Minibinder design against a GCN5-like N-acetyltransferase from Nitratireductor

The chemical problem at this site was how to grip a surface of mixed character. Strands, loops and short stretches of helix placed aromatic and aliphatic groups among hydroxyls, acids and arginines, and a binder had to cover the nonpolar parts without stranding the polar ones. The target was a GCN5-like N-acetyltransferase from Nitratireductor, or possibly one domain of it, and the binder was a 76-residue miniprotein. The structures and binding effects described here, however plausible, were computed and never measured.

Target sequence: MTFYLRTAAPSDLPAVQQLLAETWHATYDRLYGVEKVTELTARWHSQETLRKRLTLPHSEFVLADDGSNILGMAFARMEKKDVRLHQLYVSPRHQKRGIGRALLAEVMDCFPEAETISLEVDENNVQALTFYQRNGFSECGRTSDCGGNGDELPALILSRSLRPDS

Starting binder: SEEELDNLSEEEQIKVSALFMKRPGLGPKGNADETYKRAMKKELSKEERVALVKQFKRLKRKERGELAELLEEVRK

Backbone model:
Amino acid sequence: MTFYLRTAAPSDLPAVQQLLAETWHATYDRLYGVEKVTELTARWHSQETLRKRLTLPHSEFVLADDGSNILGMAFARMEKKDVRLHQLYVSPRHQKRGIGRALLAEVMDCFPEAETISLEVDENNVQALTFYQRNGFSECGRTSDCGGNGDELPALILSRSLRPDS
Amino acid sequence: SEEELDNLSEEEQIKVSALFMKRPGLGPKGNADETYKRAMKKELSKEERVALVKQFKRLKRKERGELAELLEEVRK
Repeated sequence: MTFYLRTAAPSDLPAVQQLLAETWHATYDRLYGVEKVTELTARWHSQETLRKRLTLPHSEFVLADDGSNILGMAFARMEKKDVRLHQLYVSPRHQKRGIGRALLAEVMDCFPEAETISLEVDENNVQALTFYQRNGFSECGRTSDCGGNGDELPALILSRSLRPDS
Repeated sequence: SEEELDNLSEEEQIKVSALFMKRPGLGPKGNADETYKRAMKKELSKEERVALVKQFKRLKRKERGELAELLEEVRK
């Protein structure tokens, strides 16, 4: 498997938007329906919204790149010593190549002072739950509004300690 | 030298990072060449500059030897 992890740049955003649309339909159409997913991704992943992430303080926007395609992305922010992993998505065409684990490791490496990392995941997204649990995350709570955008998508909150003895 | 990496100006961080992305086998080739040319001409947008500074910080943690070599090339 030959891919490289790197920071997103403005010229990547059309490909990132396409990756997110493909990944969201593959993941959430069965949970929310095609029309709902289309509406959500159009708002959450507009070029304007994605562009704002590029300069957000205390954030990292990481891509997995094989020289021809963007294979996956992650976006995370740190507040104090706690990292929130807002998104981690891998192309449905490139699963089982270790890309998700590589993106997660890179996010954690970007924040060497962090003490915890947490995320929100729909409890019905069993594949993602399994992935995070295998990577040391445990359920620590729930939210009724995943992403905080008022769309009222319930989710589990998972967390993992980043301290050396964990 | 690797010690110099800790004291680079923003412009040098941007140039070294952009040059690193041009190295064979390290990502999309077309965009990297154009980005490096624009970095050398100081034609990058704010967003592009921030991205390259963030990229430099990641590389400094993991690729110090290679960055030190590229710094010598940038300074030619």

In the starting model, the binder's helix 4 ran from target Pro10, Leu54 and Thr55, past Thr7, to the acidic Glu106 and Asp109. Helix 2 and the loop after it met target Tyr4 and Arg6. Each mutant was made from the best design so far, called the reference, and compared with it. All changes were in the binder.

The first mutant carried E48I, in helix 4, where Glu48 rested against target Pro10. This binder was predicted to bind far more weakly than the reference. It could not be placed reliably on the target, so its contacts were unknown. Isoleucine might seem a natural partner for a proline ring, but glutamate's flexible stem may have supplied that contact already while leaving its charge in water.

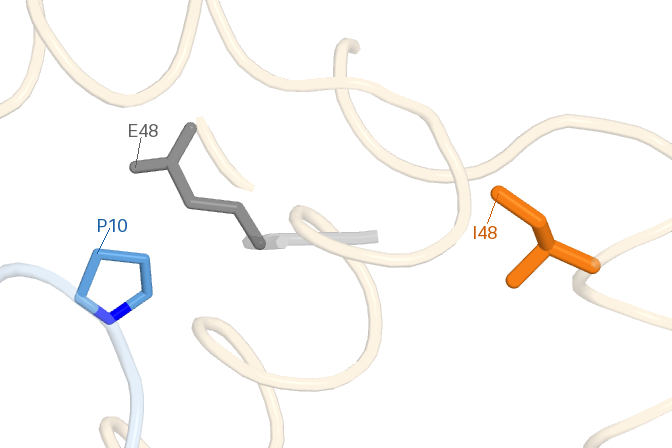
E48I near target Pro10, overlaid on the reference pose, with the old side chain gray, the new one orange and target residues blue. Dashes in these pictures mark polar contacts in a single prediction; only those that persist from model to model count as bonds in the text.

L26I altered the loop after helix 2, where Leu26 lay against target Tyr4. In terms of predicted binding, it made the binder superior, and this mutant became the reference. Ile26 kept the tyrosine contact. Elsewhere, binder Arg61 gained a salt bridge to target Glu106, while Lys54 and Arg61 lost hydrogen bonds to the backbone of target Leu56 and Asp109, respectively. Branching closer to the main chain may have steadied the loop or improved its fit against the ring.

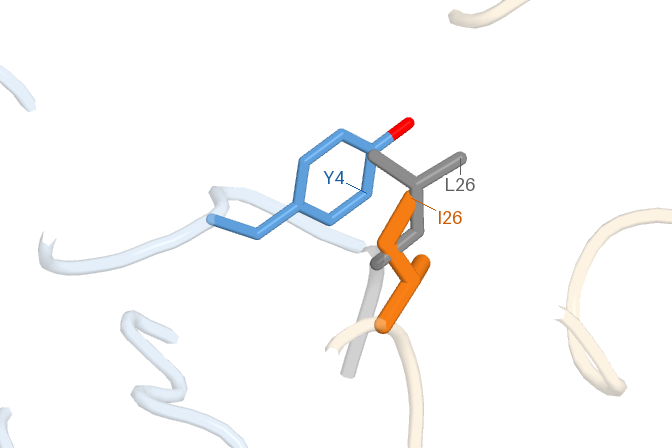
L26I beside target Tyr4.

E48D and R58A were made together in helix 4. Glu48 touched target Pro10, while Arg58 lay against target Arg6, hydrogen-bonded to Thr7 and formed salt bridges with Glu60 and Glu106. When both changes were introduced, the predicted complex was much weaker, with no dependable binding arrangement. Alanine could make none of the arginine's polar bonds, and aspartate offered the proline a shorter stem. Either loss could have mattered, and the pairing did not separate them.

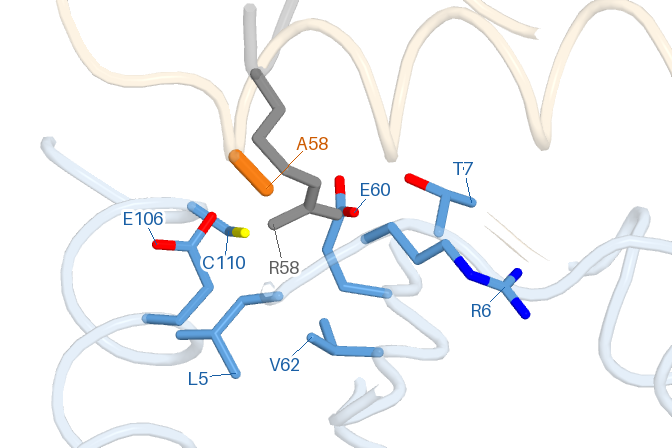
R58A overlaid on the reference pose, with target Arg6, Thr7, Glu60, Glu106 and their neighbors.

K29G removed a loop side chain that leaned on target Ser68. Predicted engagement of the target waned. Gly29 found no lasting partner, and binder Arg61 exchanged its salt bridge with target Glu106 for a hydrogen bond to the backbone of Asp109. With the loop in this position, the glycine apparently gave up a contact and offered nothing in its place.

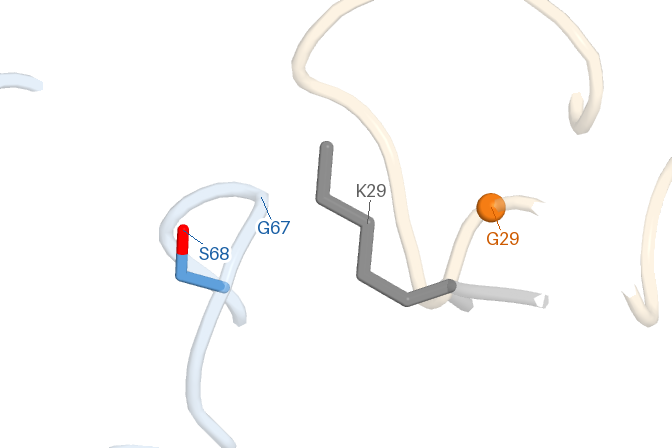
K29G near target Gly67 and Ser68.

M21L fell in helix 2, where Met21 lay against target Arg6. The computed affinity was sharply lowered, and the model gave no trustworthy placement for the binder. A slender, flexible methionine can follow the flank of an arginine, and the shorter, forked leucine may have been unable to do so despite being similarly hydrophobic.

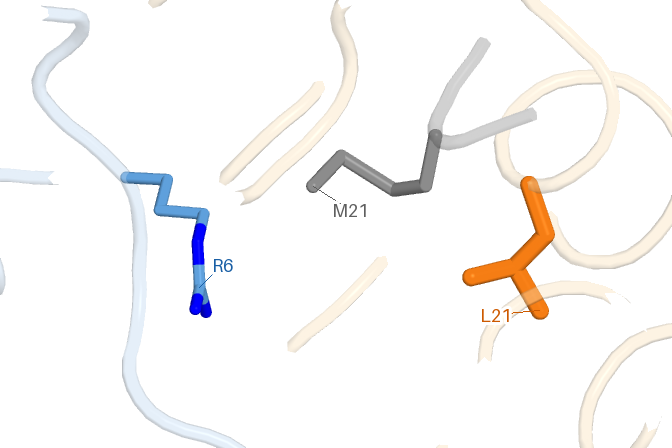
M21L overlaid on the reference pose beside target Arg6.

S45T added a methyl group in the loop before helix 4, where Ser45 had no persistent contact with the target. This binder was predicted to bind more weakly than the reference. Thr45 made no lasting contact either, although binder Arg58 traded its salt bridge with target Glu60 for a hydrogen bond to the backbone of Leu5. The effect was presumably indirect, and the local contacts did not explain it.

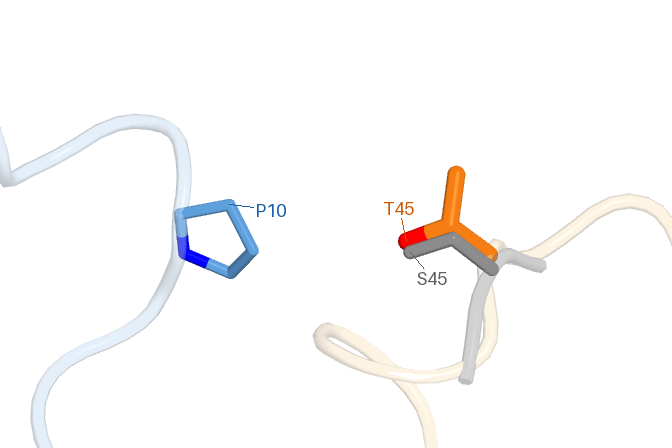
S45T with target Pro10.

K29A returned to the loop lysine that touched target Ser68. For predicted binding, it left the binder inferior to the reference. Ala29 only grazed target Arg6, Asp12, Asp65 and Ile70, and the salt bridges from binder Arg58 to target Glu60 and from binder Arg61 to target Glu106 disappeared. Like glycine, alanine seemed too short to replace the lysine's contact in this setting.

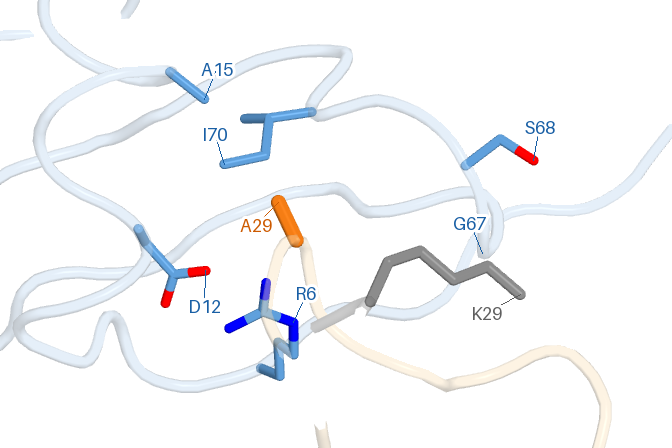
K29A among target Arg6, Asp12, Ser68, Ile70 and nearby residues.

The next mutant combined P24H, in helix 2, with Q55D, in helix 4. Pro24 had no regular partner on the target, whereas Gln55 touched target Arg6 and Thr7 and hydrogen-bonded to both the side chain and backbone of Thr7. With these changes the modelled complex was tighter, and the pair was carried into a new reference. His24 lay against target Tyr4 and hydrogen-bonded to it, while Asp55 kept the glutamine's contacts. The loop also settled differently, with binder Ile26 reaching target Asp65 and binder Pro28 meeting target Ser11 and Asp12, though helix 4 gave up some contacts. Histidine's polar ring plausibly suited the tyrosine, and aspartate's charge may have suited nearby Arg6, but neither change could be credited alone.

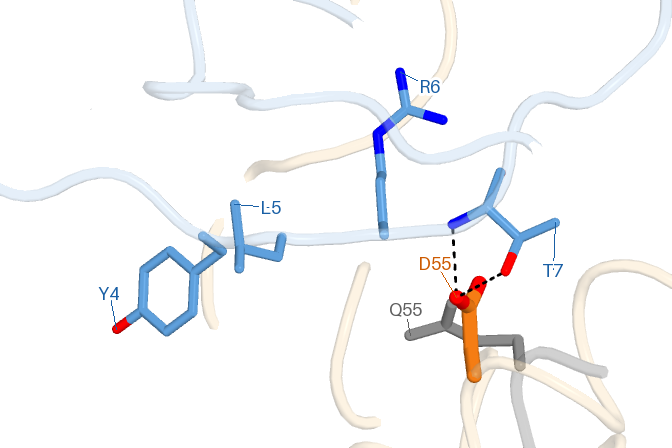
Q55D beside target Tyr4, Leu5, Arg6 and Thr7.

K29G was then made in this background, where Lys29 no longer held any steady contact with the target. Predicted engagement intensified, and this mutant became the reference. The backbone of Gly29 hydrogen-bonded to target Ser11 and Asp12, the backbone of binder Gly27 gained a hydrogen bond to target Arg6, and binder Pro28 moved over to target Ala9. The same change had been unfavorable when it cost the Ser68 contact. Now there was no such contact to lose, and glycine's small size and flexibility probably let the repositioned loop bring its main chain up to the target.

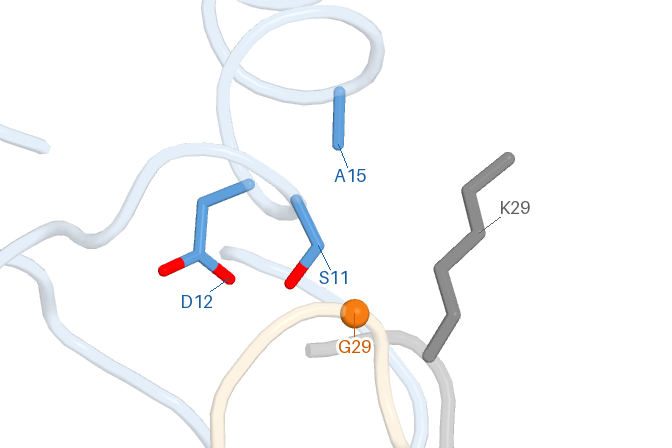
K29G beside target Ser11, Asp12 and Ala15.

H24Q replaced the helix 2 histidine that lay against target Tyr4 and hydrogen-bonded to it. Relative to the reference, the expected affinity was greatly lowered. Gln24 kept no stable contact with the target. Glutamine can also form hydrogen bonds, so the result suggested that the shape and rigidity of the ring mattered as well as its polarity.

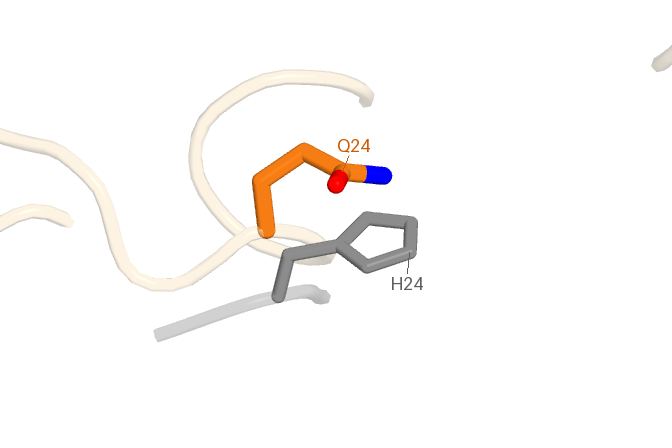
H24Q with the reference binder overlaid on the mutant's pose, and no target residue near enough to be drawn.

H24L and I26N together altered the binder's hold on target Tyr4, which both His24 and Ile26 touched, with Ile26 also reaching target Asp65. This binder was predicted to bind far more weakly. Leu24 had no lasting contact, and Asn26 merely brushed the tyrosine. Binder Phe20 lost Tyr4 too, and binder Met21 and Gly27 lost target Arg6. Removing a hydrogen-bonding ring while making a nonpolar neighbor polar seemed to undo the whole patch, though each change's share was unknown.

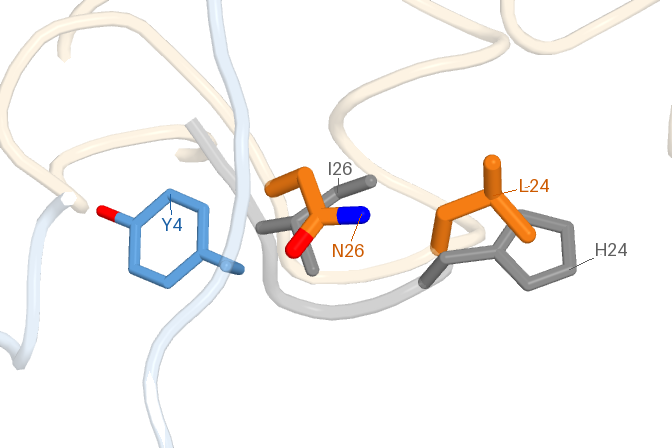
H24L and I26N near target Tyr4, with the reference binder overlaid on the mutant's pose.

F20W enlarged a helix 2 aromatic that rested on target Tyr4. In predicted binding, it left the binder roughly on par with the reference, and it was not kept. Trp20 touched the same tyrosine. There appeared to be room for the larger ring, but nothing further for it to grip.

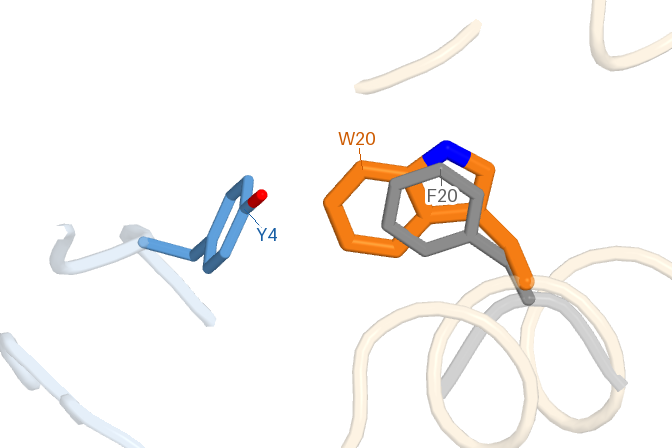
F20W beside target Tyr4.

E47N changed a helix 4 glutamate that touched target Pro10, Leu54 and Thr55 and formed a salt bridge with target Arg51. When it was introduced, the computed complex was much weaker. Asn47 retained only the proline contact. Shorter and uncharged, it probably lacked both the reach to cover the leucine and threonine and the charge to hold the arginine.

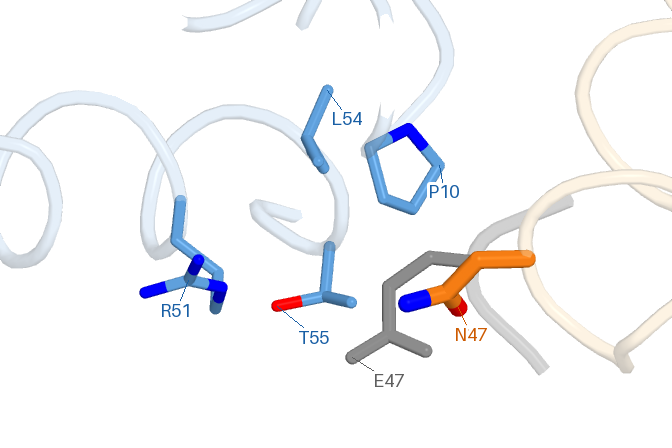
E47N among target Pro10, Arg51, Leu54 and Thr55.

I26L and G27A changed adjacent loop positions. Ile26 touched target Tyr4 and Asp65, and the Gly27 backbone hydrogen-bonded to target Arg6 and Asp65. Modelled engagement of the target waned steeply. Leu26 kept only Tyr4, and Ala27 made just a glancing contact with Arg6. Further along, binder Pro28 lost target Ala9, and binder Gly29 lost its bonds to target Ser11 and Asp12. The added methyl may have blocked a close approach or a backbone turn that needed glycine, but leucine had already fared worse than isoleucine at position 26 and could also have contributed.

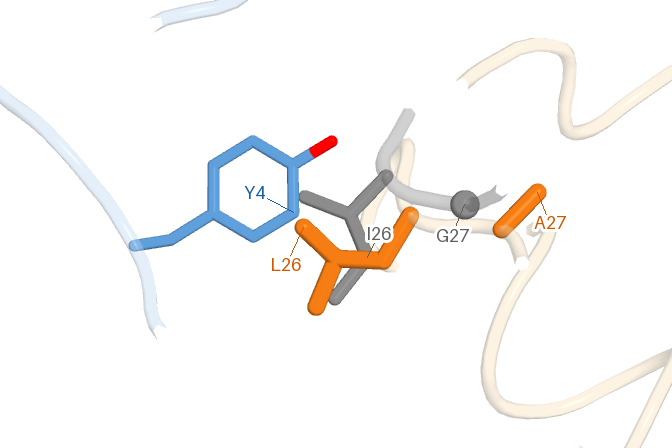
I26L and G27A near target Tyr4, with the reference binder overlaid on the mutant's pose.

K54Q neutralized a helix 4 lysine that lay against target Thr7 and hydrogen-bonded to the backbone of target Ser59. The predicted affinity was lowered by a wide margin. Gln54 kept the Ser59 bond but lost Thr7. Across the interface, binder Phe20 and His24 lost interactions with target Tyr4, and target Arg6 was met by binder Ile26 and Pro28 instead of Met21. Lysine's length and charge may have helped set the angle of the whole binder, which the surviving hydrogen bond could not preserve.

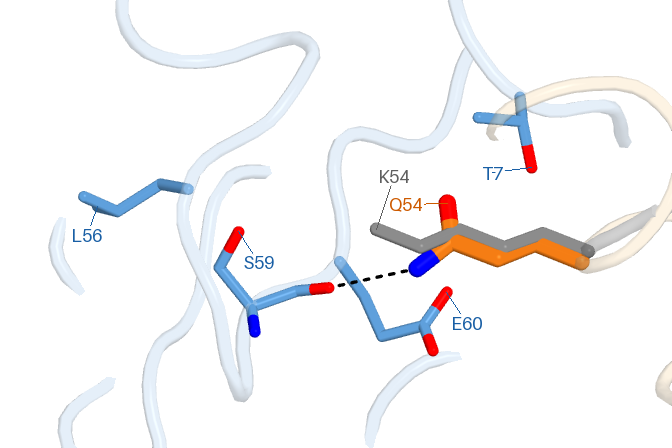
K54Q among target Thr7, Leu56, Ser59 and Glu60.

The best design overall carried P24H, L26I, K29G and Q55D. It was predicted to bind far better than the starting binder, and its interface was modelled with confidence.

Final binder: SEEELDNLSEEEQIKVSALFMKRHGIGPGGNADETYKRAMKKELSKEERVALVKDFKRLKRKERGELAELLEEVRK

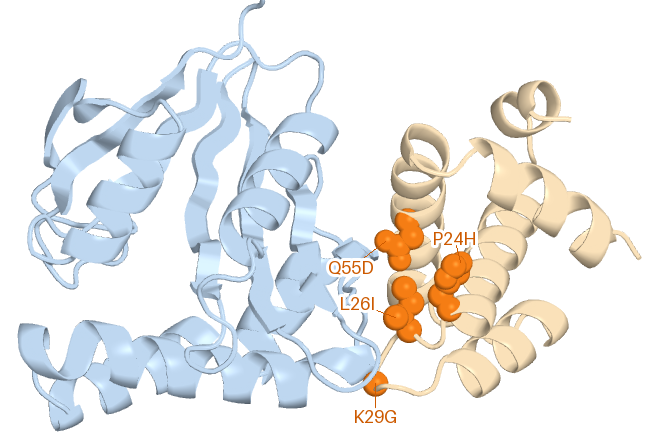
The final complex, with the target pale blue, the binder pale orange and side chains that differ from the start shown as orange spheres.

The predictions favored a binder that surrounded target Tyr4 with an aromatic ring at position 20, histidine at 24 and isoleucine at 26, with a flexible methionine at 21 against target Arg6. They favored glycines at 27 and 29, whose backbone could bond to target Arg6, Asp65, Ser11 and Asp12, although Gly29 helped only once His24 and Asp55 were present. On helix 4, they favored long acidic side chains at 47 and 48 around target Pro10, with Glu47 pairing with target Arg51, and lysine at 54 beside target Thr7 and Ser59. Asp55 bonded to target Thr7, and binder Arg58, Arg61 and Lys62 supplied positive charge to target Glu106, with Arg58 also reaching Glu60, though none of these was tested alone. The changes to avoid, by these predictions, were shortening or neutralizing the long charged residues of helix 4, putting branched side chains at 21, 45 or 48, removing the histidine ring, and crowding the glycine-rich loop.